The target is the mannitol repressor protein from Erwiniaceae: MDREIFQQLFGSTSVANAIISSSESVDDIGVVLRMHLVTESFLEAFICSALGSAEVFSTDSDDRVVLKLNYHSKLGLAYKLGLPLPAYRAFEKLNGMRNKLAHRIEHDFITDSTLDSLTSQIRNIDVGITHPLEEEQAEFFHPNGDSRGVFSLTSEETPKRVKLMILVSALIRRSTQVTVGFS

The starting binder is a nanobody: AVQLQASGGGFVQPGGSLRLSCAASGFTISLFSMGWFRQAPGKEREFVSYINWNGSIKYYEDSVKGRFTISRDNSKNTVYLQMNSLRAEDTATYYCAARFFSFPSSVRFKPEYWGQGTQVTVSS

This is the structural model for those sequences.
């Protein structure tokens, strides 16, 4: 795994902006769409890192050949390149959530069943760390920098969209630690 | 290996200023949330300041708000803490800390990496 390629691609301004926008979202649909985009960016950076080429998904105007893979295909490739099975299953659930938005008029797009499934898969990503997934939290901020509150993954008061953001954050951290590694 | 080197501490009179630096090596800070903690003798380590990985969110413990400013320069792989209007109660060892990719970080900022610390002494 090429750590420099991974950090170059996943640390990009466009990825950073998507993450910030997710933190500011107040609706479930917006959070699901943005988390899907963030996780797709992770998959691309992972594949490029594994292949040693930052240009795999490049769309430069000078390129005569553009590789077009959908999320599912990128996920399958990432698995074949060493993404752990529990991580694969968690990304697959996120892709499923995104795809259901196109076919539903229902208002409950983030369910306890889906959050429980994600939690189970992410817990199974073996990082050897003593910090349990259940202790994960998120804090949000007003534009002036003051805290809007601290939200725990296990609290009944935490909105489901916030639980999803906590889980996606943990998914990305754990997947990076067991593959690319920063330790 | 991942390393965080804090520097810029020293002795200063009340009302004075210091600028702490935290230089990272073995990784780039671009995807890392960064923060400062401090520990006075006989006290537990306490949170001072946090900056997210693109610098758009900065957070300060109440007692330093308006006096301390956190900043980052990703091109130099360095985080700074500008400390103005220093008081005797700011005397502590200051530690730089980092956590990879966090939505969003907070007072619950749980760093994965710690620097060795730099001593700040404010005395009349």

The site combines a largely hydrophobic helical surface, including target F10, I19 and M165, with a strand carrying target E139 and F141. The binder's CDR3 loop sets F100, F101 and F103 against the helices, CDR1 meets target Q7, and CDR2 reaches target F141. Numbering is sequential along each chain, with no antibody scheme.

All structures and effects here are computed predictions, untested by experiment. Each variant is made from the working design, the best so far.

## Positions 32 and 57

What would you expect F32→Q and I57→M to do to binding? They probably weaken it. Binder F32 originally rests against target F182, and binder I57 against target F141. The variant cannot be placed reliably, so lost hydrophobic contact is only a plausible cause.

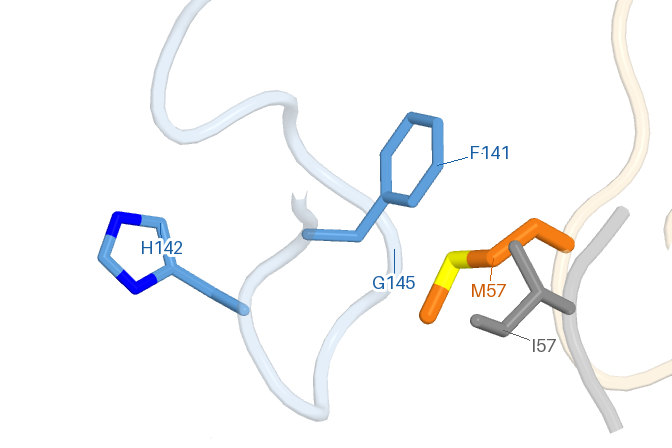
I57→M, with the old side chain gray, the new one orange, and target F141, H142 and G145 blue. These views use one predicted model apiece and draw its polar contacts as dashes; the text counts only contacts that most of the models share.

## Positions 54 and 104

How does the N54→D, P104→F variant stack up against the working design? It is predicted to be roughly level. Binder position 54 stays peripheral, while F104 keeps proline's contact with target F140 and trades target E139 for A138, M165 and I166. The added hydrophobic contact brings no evident net gain, and neither substitution is kept.

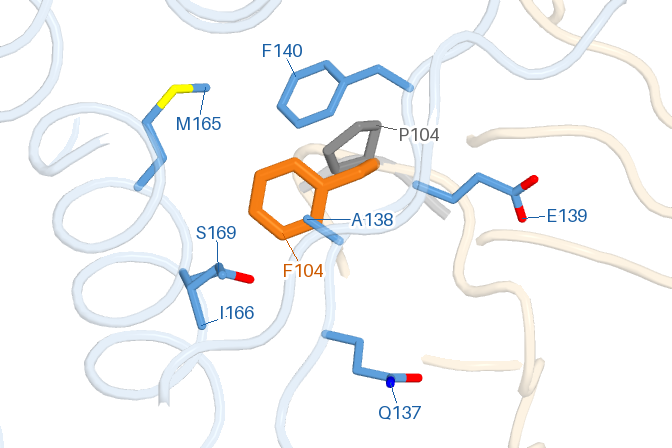
P104→F among target A138, E139, F140, M165 and I166.

## Positions 103 and 113

Does the F103→R, Y113→Q variant show enhanced affinity? No, predicted affinity is diminished. Binder F103 sits among target I19, M35, M165 and S169, and binder Y113 hydrogen-bonds to the backbone of target F182. The new arrangement is uncertain, but arginine's charge probably suits that greasy pocket poorly.

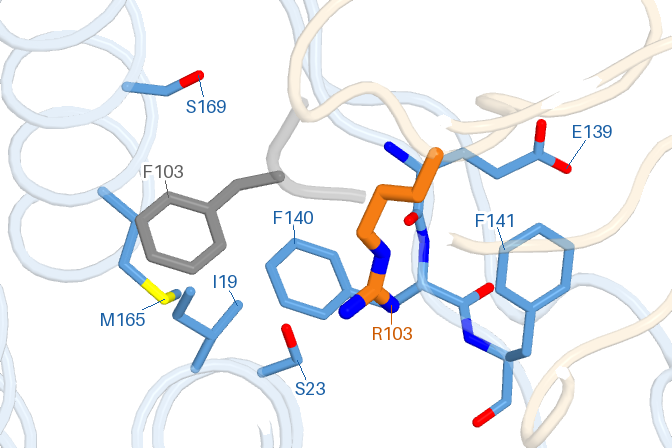
F103→R laid onto the earlier design's pose, near target I19, M165 and S169.

## Positions 103 and 108

After F103→Q and R108→K, how well does this nanobody bind? Probably less well than before. No dependable pose emerges. Glutamine is neutral, so losing the ring may matter even without an added charge, though binder R108's contact with target V150 is also at stake.

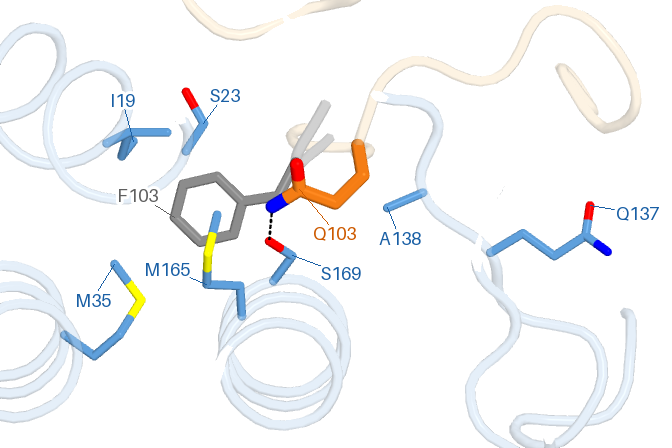
F103→Q near target I19, M35, M165 and S169.

## Positions 99 and 104

What would you expect from R99→E with P104→T? Binding probably weakens. Binder R99 forms a salt bridge with target E136, despite lying near the positive target R173, and binder P104 meets target E139 and F140. Glutamate could repel E136 and threonine could loosen the loop, but the variant's placement is too uncertain to tell.

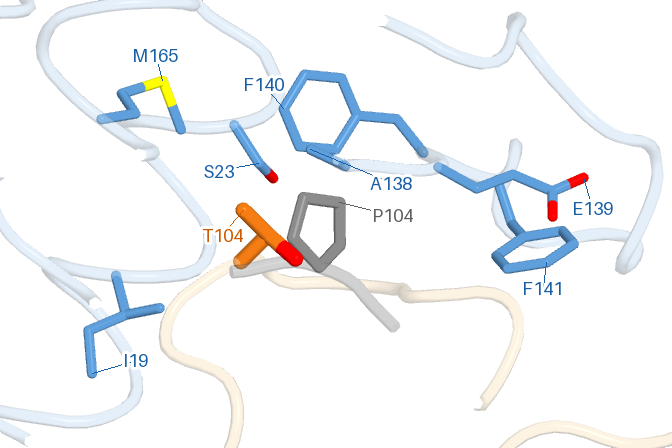
P104→T beside target E139, F140 and F141.

## Positions 100 and 106

Where does the F100→D, S106→M variant stand against the working design? Behind it, by prediction. Binder F100 lies against target R173, T176 and F182, while binder S106 hydrogen-bonds to target E139. The substitutions remove a broad ring and a hydroxyl, and no trustworthy pose shows what replaces their contacts.

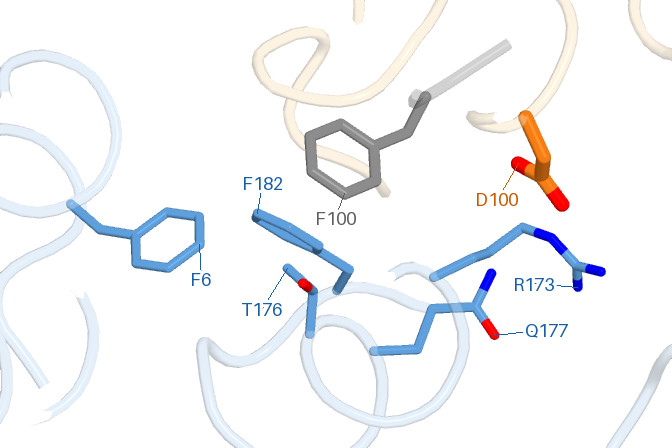
F100→D near target R173, T176 and F182.

## Positions 26 and 101

Do G26→Y and F101→P enhance affinity? No, it is predicted to fall. Binder G26 only grazes target R3, but binder F101 nestles among target F10, I19, S169, I172 and R173, its backbone bonding to R173. Proline removes the aromatic ring and constrains the backbone, a likely cause, although the new contacts are unresolved.

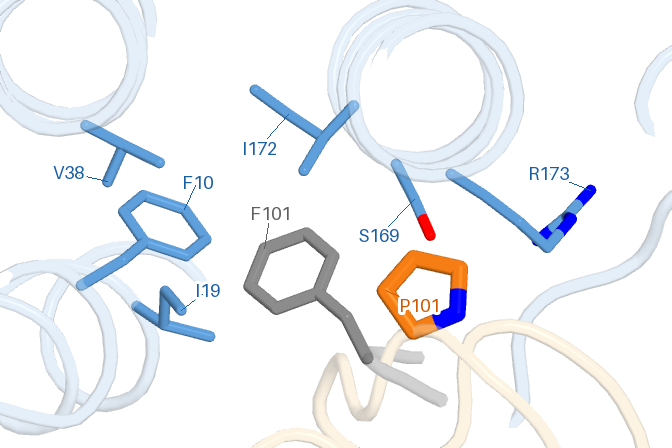
F101→P among target F10, I19, I172 and R173.

## Positions 59 and 113

After Y59→F and Y113→F, how well does the nanobody bind? Probably about as well as before. Binder F59 still meets target F141, while binder F113 loses the hydrogen bond to target F182. Target E139 exchanges a hydrogen bond from binder S106 for a salt bridge with binder R108. Neither tyrosine hydroxyl seems essential, and the starting sequence remains the working design.

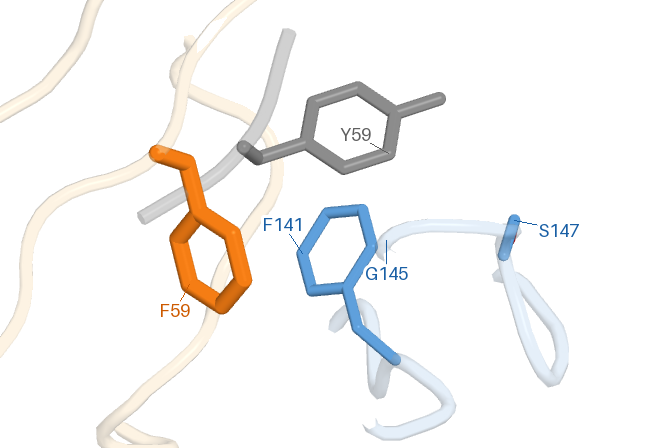
Y59→F beside target F141, G145 and S147.

## Positions 28 and 112

What, if anything, should T28→V and E112→D do to binding? They probably strengthen it. Binder V28 leans on target Q7 where threonine made hydrogen bonds. Binder D112 forms a salt bridge with target R173, whereas the longer glutamate had no steady partner. That pairing may outweigh the losses, which include binder F101's backbone bond to R173. Both substitutions are carried forward.

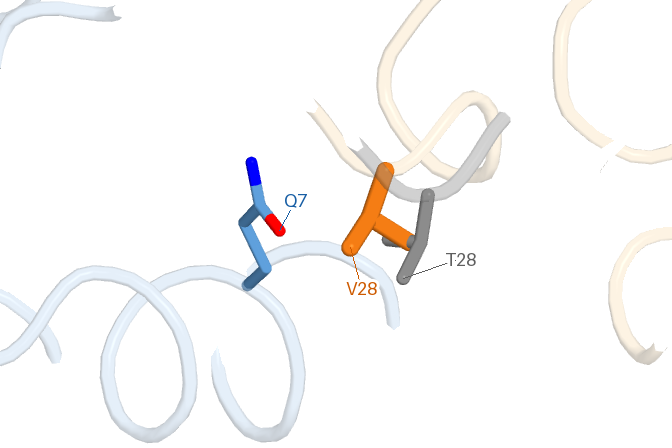
T28→V beside target Q7.

## Positions 28 and 59

How does the V28→Y, Y59→N variant compare with the working design? It is predicted to come out ahead. Binder Y28 reaches target E4 with a hydrogen bond, and its backbone bonds to target Q7. Binder N59 stays against target F141 and adds a hydrogen bond to the backbone of target G145. Either set of polar contacts could help, and both substitutions are kept.

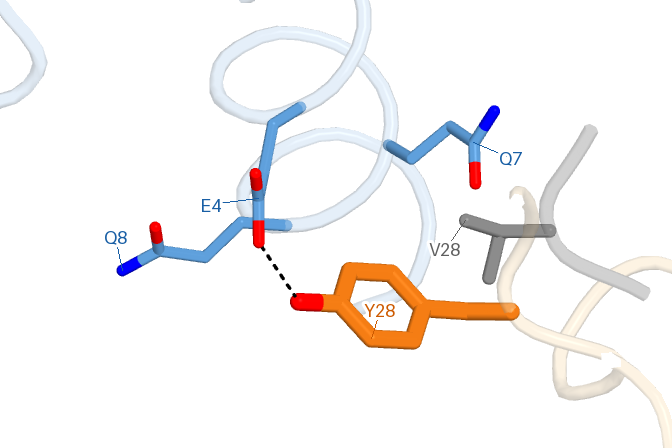
V28→Y beside target E4, Q7 and Q8.

## Positions 27 and 113

Is affinity enhanced by F27→L with Y113→R? No, modelled affinity is diminished. Binder position 27 only brushes target Q7 either way. Binder Y113 rests on target F182, which arginine hardly reaches, suggesting a cost in aromatic contact. However, F113 also made little contact without evident harm, so the explanation is incomplete.

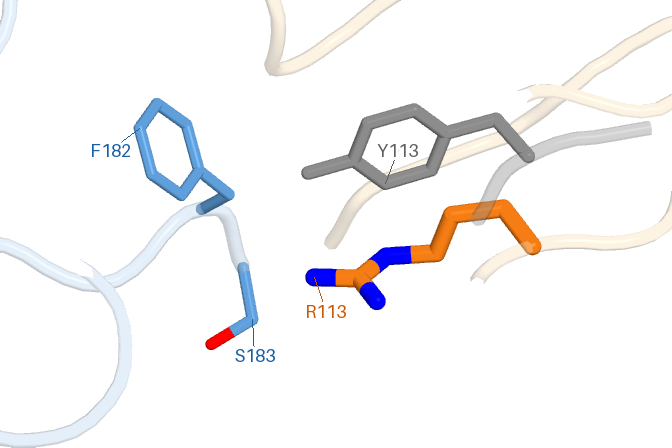
Y113→R beside target F182 and S183.

## Positions 59 and 104

With N59→M and P104→L, how well does the nanobody bind? Probably less well. Binder M59 retains contact with target F141 but loses the bond to target G145. Binder L104 meets target Q137, giving up proline's backbone bond with target E139 and its contact with F141. The lost hydrogen bonds may explain the decline.

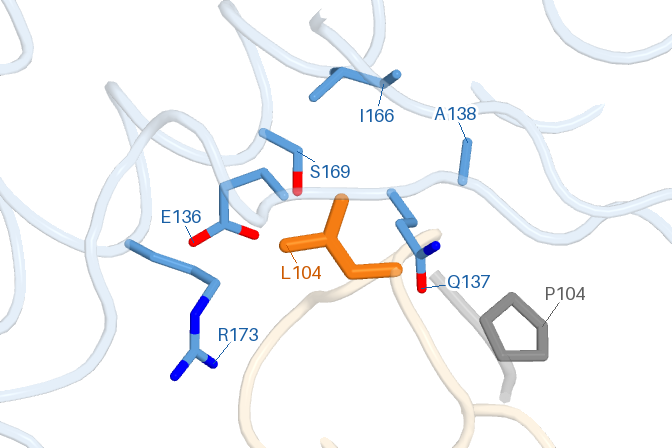
P104→L, with the old binder laid onto the new pose, near target E136, Q137 and A138.

## Positions 28 and 50

What would you expect Y28→V and Y50→F to do? They are predicted to strengthen binding greatly. Binder F50 settles against target F141, where tyrosine had no steady contact, plausibly because a ring without a hydroxyl fits better beside a hydrophobic neighbour. Binder V28 gives up target E4 but holds Q7, and binder V2 and F27 gain contact with target F182.

Both substitutions enter the working design. Since swaps in both directions at position 28 accompany gains, their partner substitutions may matter more, though neither is tested alone.

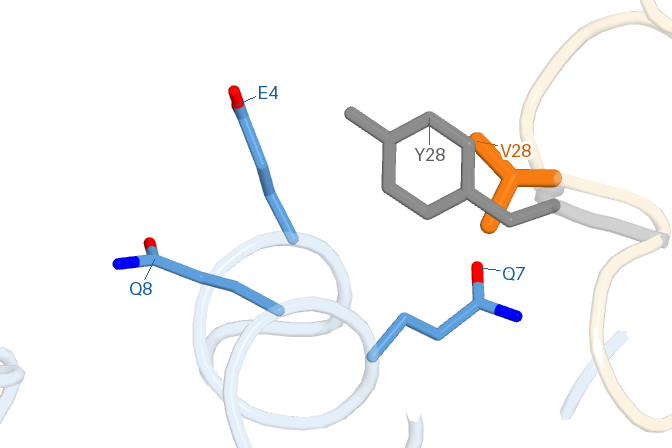
Y28→V beside target E4, Q7 and Q8.

## Positions 100 and 113

How does the F100→R, Y113→I variant stack up? It is predicted to fall far behind. Binder F100 lies among target F10, R173, T176 and F182, and binder Y113 also meets F182. The variant has no reliable pose, but removing both rings and putting a positive charge near target R173 could each be costly.

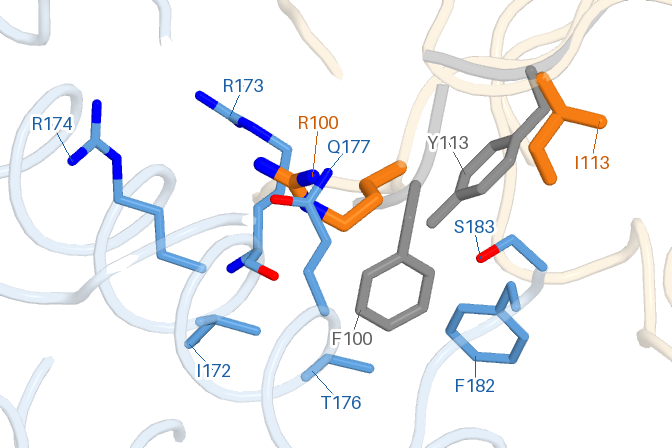
F100→R and Y113→I laid onto the earlier design's pose, near target R173, T176 and F182.

## Positions 99 and 107

Does the R99→E, V107→P variant show enhanced affinity? No, predicted affinity drops sharply. Binder E99 loses the salt bridge to target E136. Binder P107, lacking a backbone NH, loses valine's backbone bond with target E139 and moves from target F141 to Q137 and V150. The pose shifts, and binder S105 bonds to E139 instead, apparently without making up the loss.

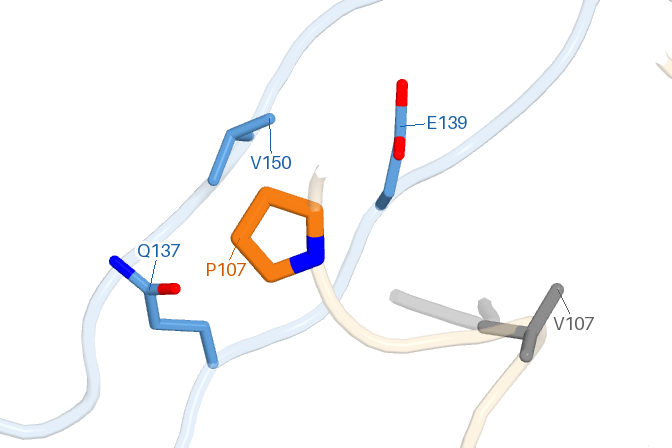
V107→P, with the old binder laid onto the new pose, near target Q137, E139 and V150.

## Positions 54 and 110

After N54→L and K110→T, how well does the nanobody bind? Probably less well than before. Binder L54 gains contact with target A16 and I20, while binder position 110 stays marginal. However, binder W53 loses target I20, binder L31 loses target I19, and binder F100 loses target F10. The new contacts may come at the expense of better ones.

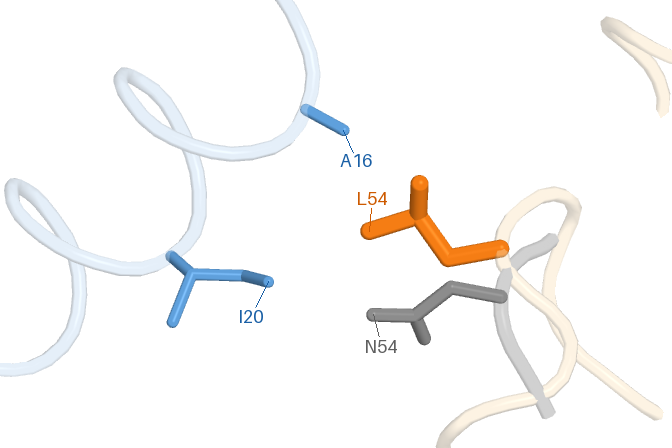
N54→L beside target A16 and I20.

## What this target wants

The best design overall carries T28→V, Y50→F, Y59→N and E112→D, and is predicted to bind far better than the start: AVQLQASGGGFVQPGGSLRLSCAASGFVISLFSMGWFRQAPGKEREFVSFINWNGSIKNYEDSVKGRFTISRDNSKNTVYLQMNSLRAEDTATYYCAARFFSFPSSVRFKPDYWGQGTQVTVSS

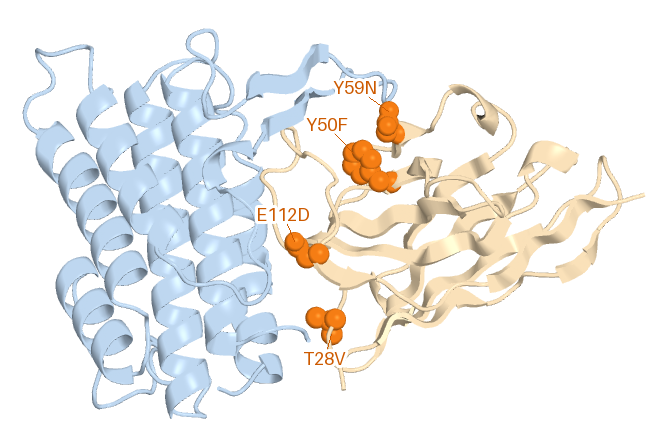
The final complex, with the target pale blue, the binder pale orange, and side chains that differ from the start as orange spheres.

The predictions favor aromatic side chains at binder positions 100, 101 and 103 against the target's helices, supported by hydrophobic L31 and W53. Around target F182, they favor binder V2, F27, F32 and a ring at 113.

Along the target's strand, they favor binder F50 and I57 against target F141, binder N59 bonding to target G145, binder R99 paired with target E136, and a backbone at binder 107 free to bond with target E139. Valine suffices at binder 28. Binder D112 accompanies a gain, although its salt bridge is not among the final contacts.

They disfavor polar or charged replacements for the CDR3 phenylalanines, glutamate at binder 99, and proline at binder 101 or 107. Extra hydrophobic bulk at binder 54 or 104 shows no benefit. Because the substitutions come in pairs, each single-position preference remains an inference.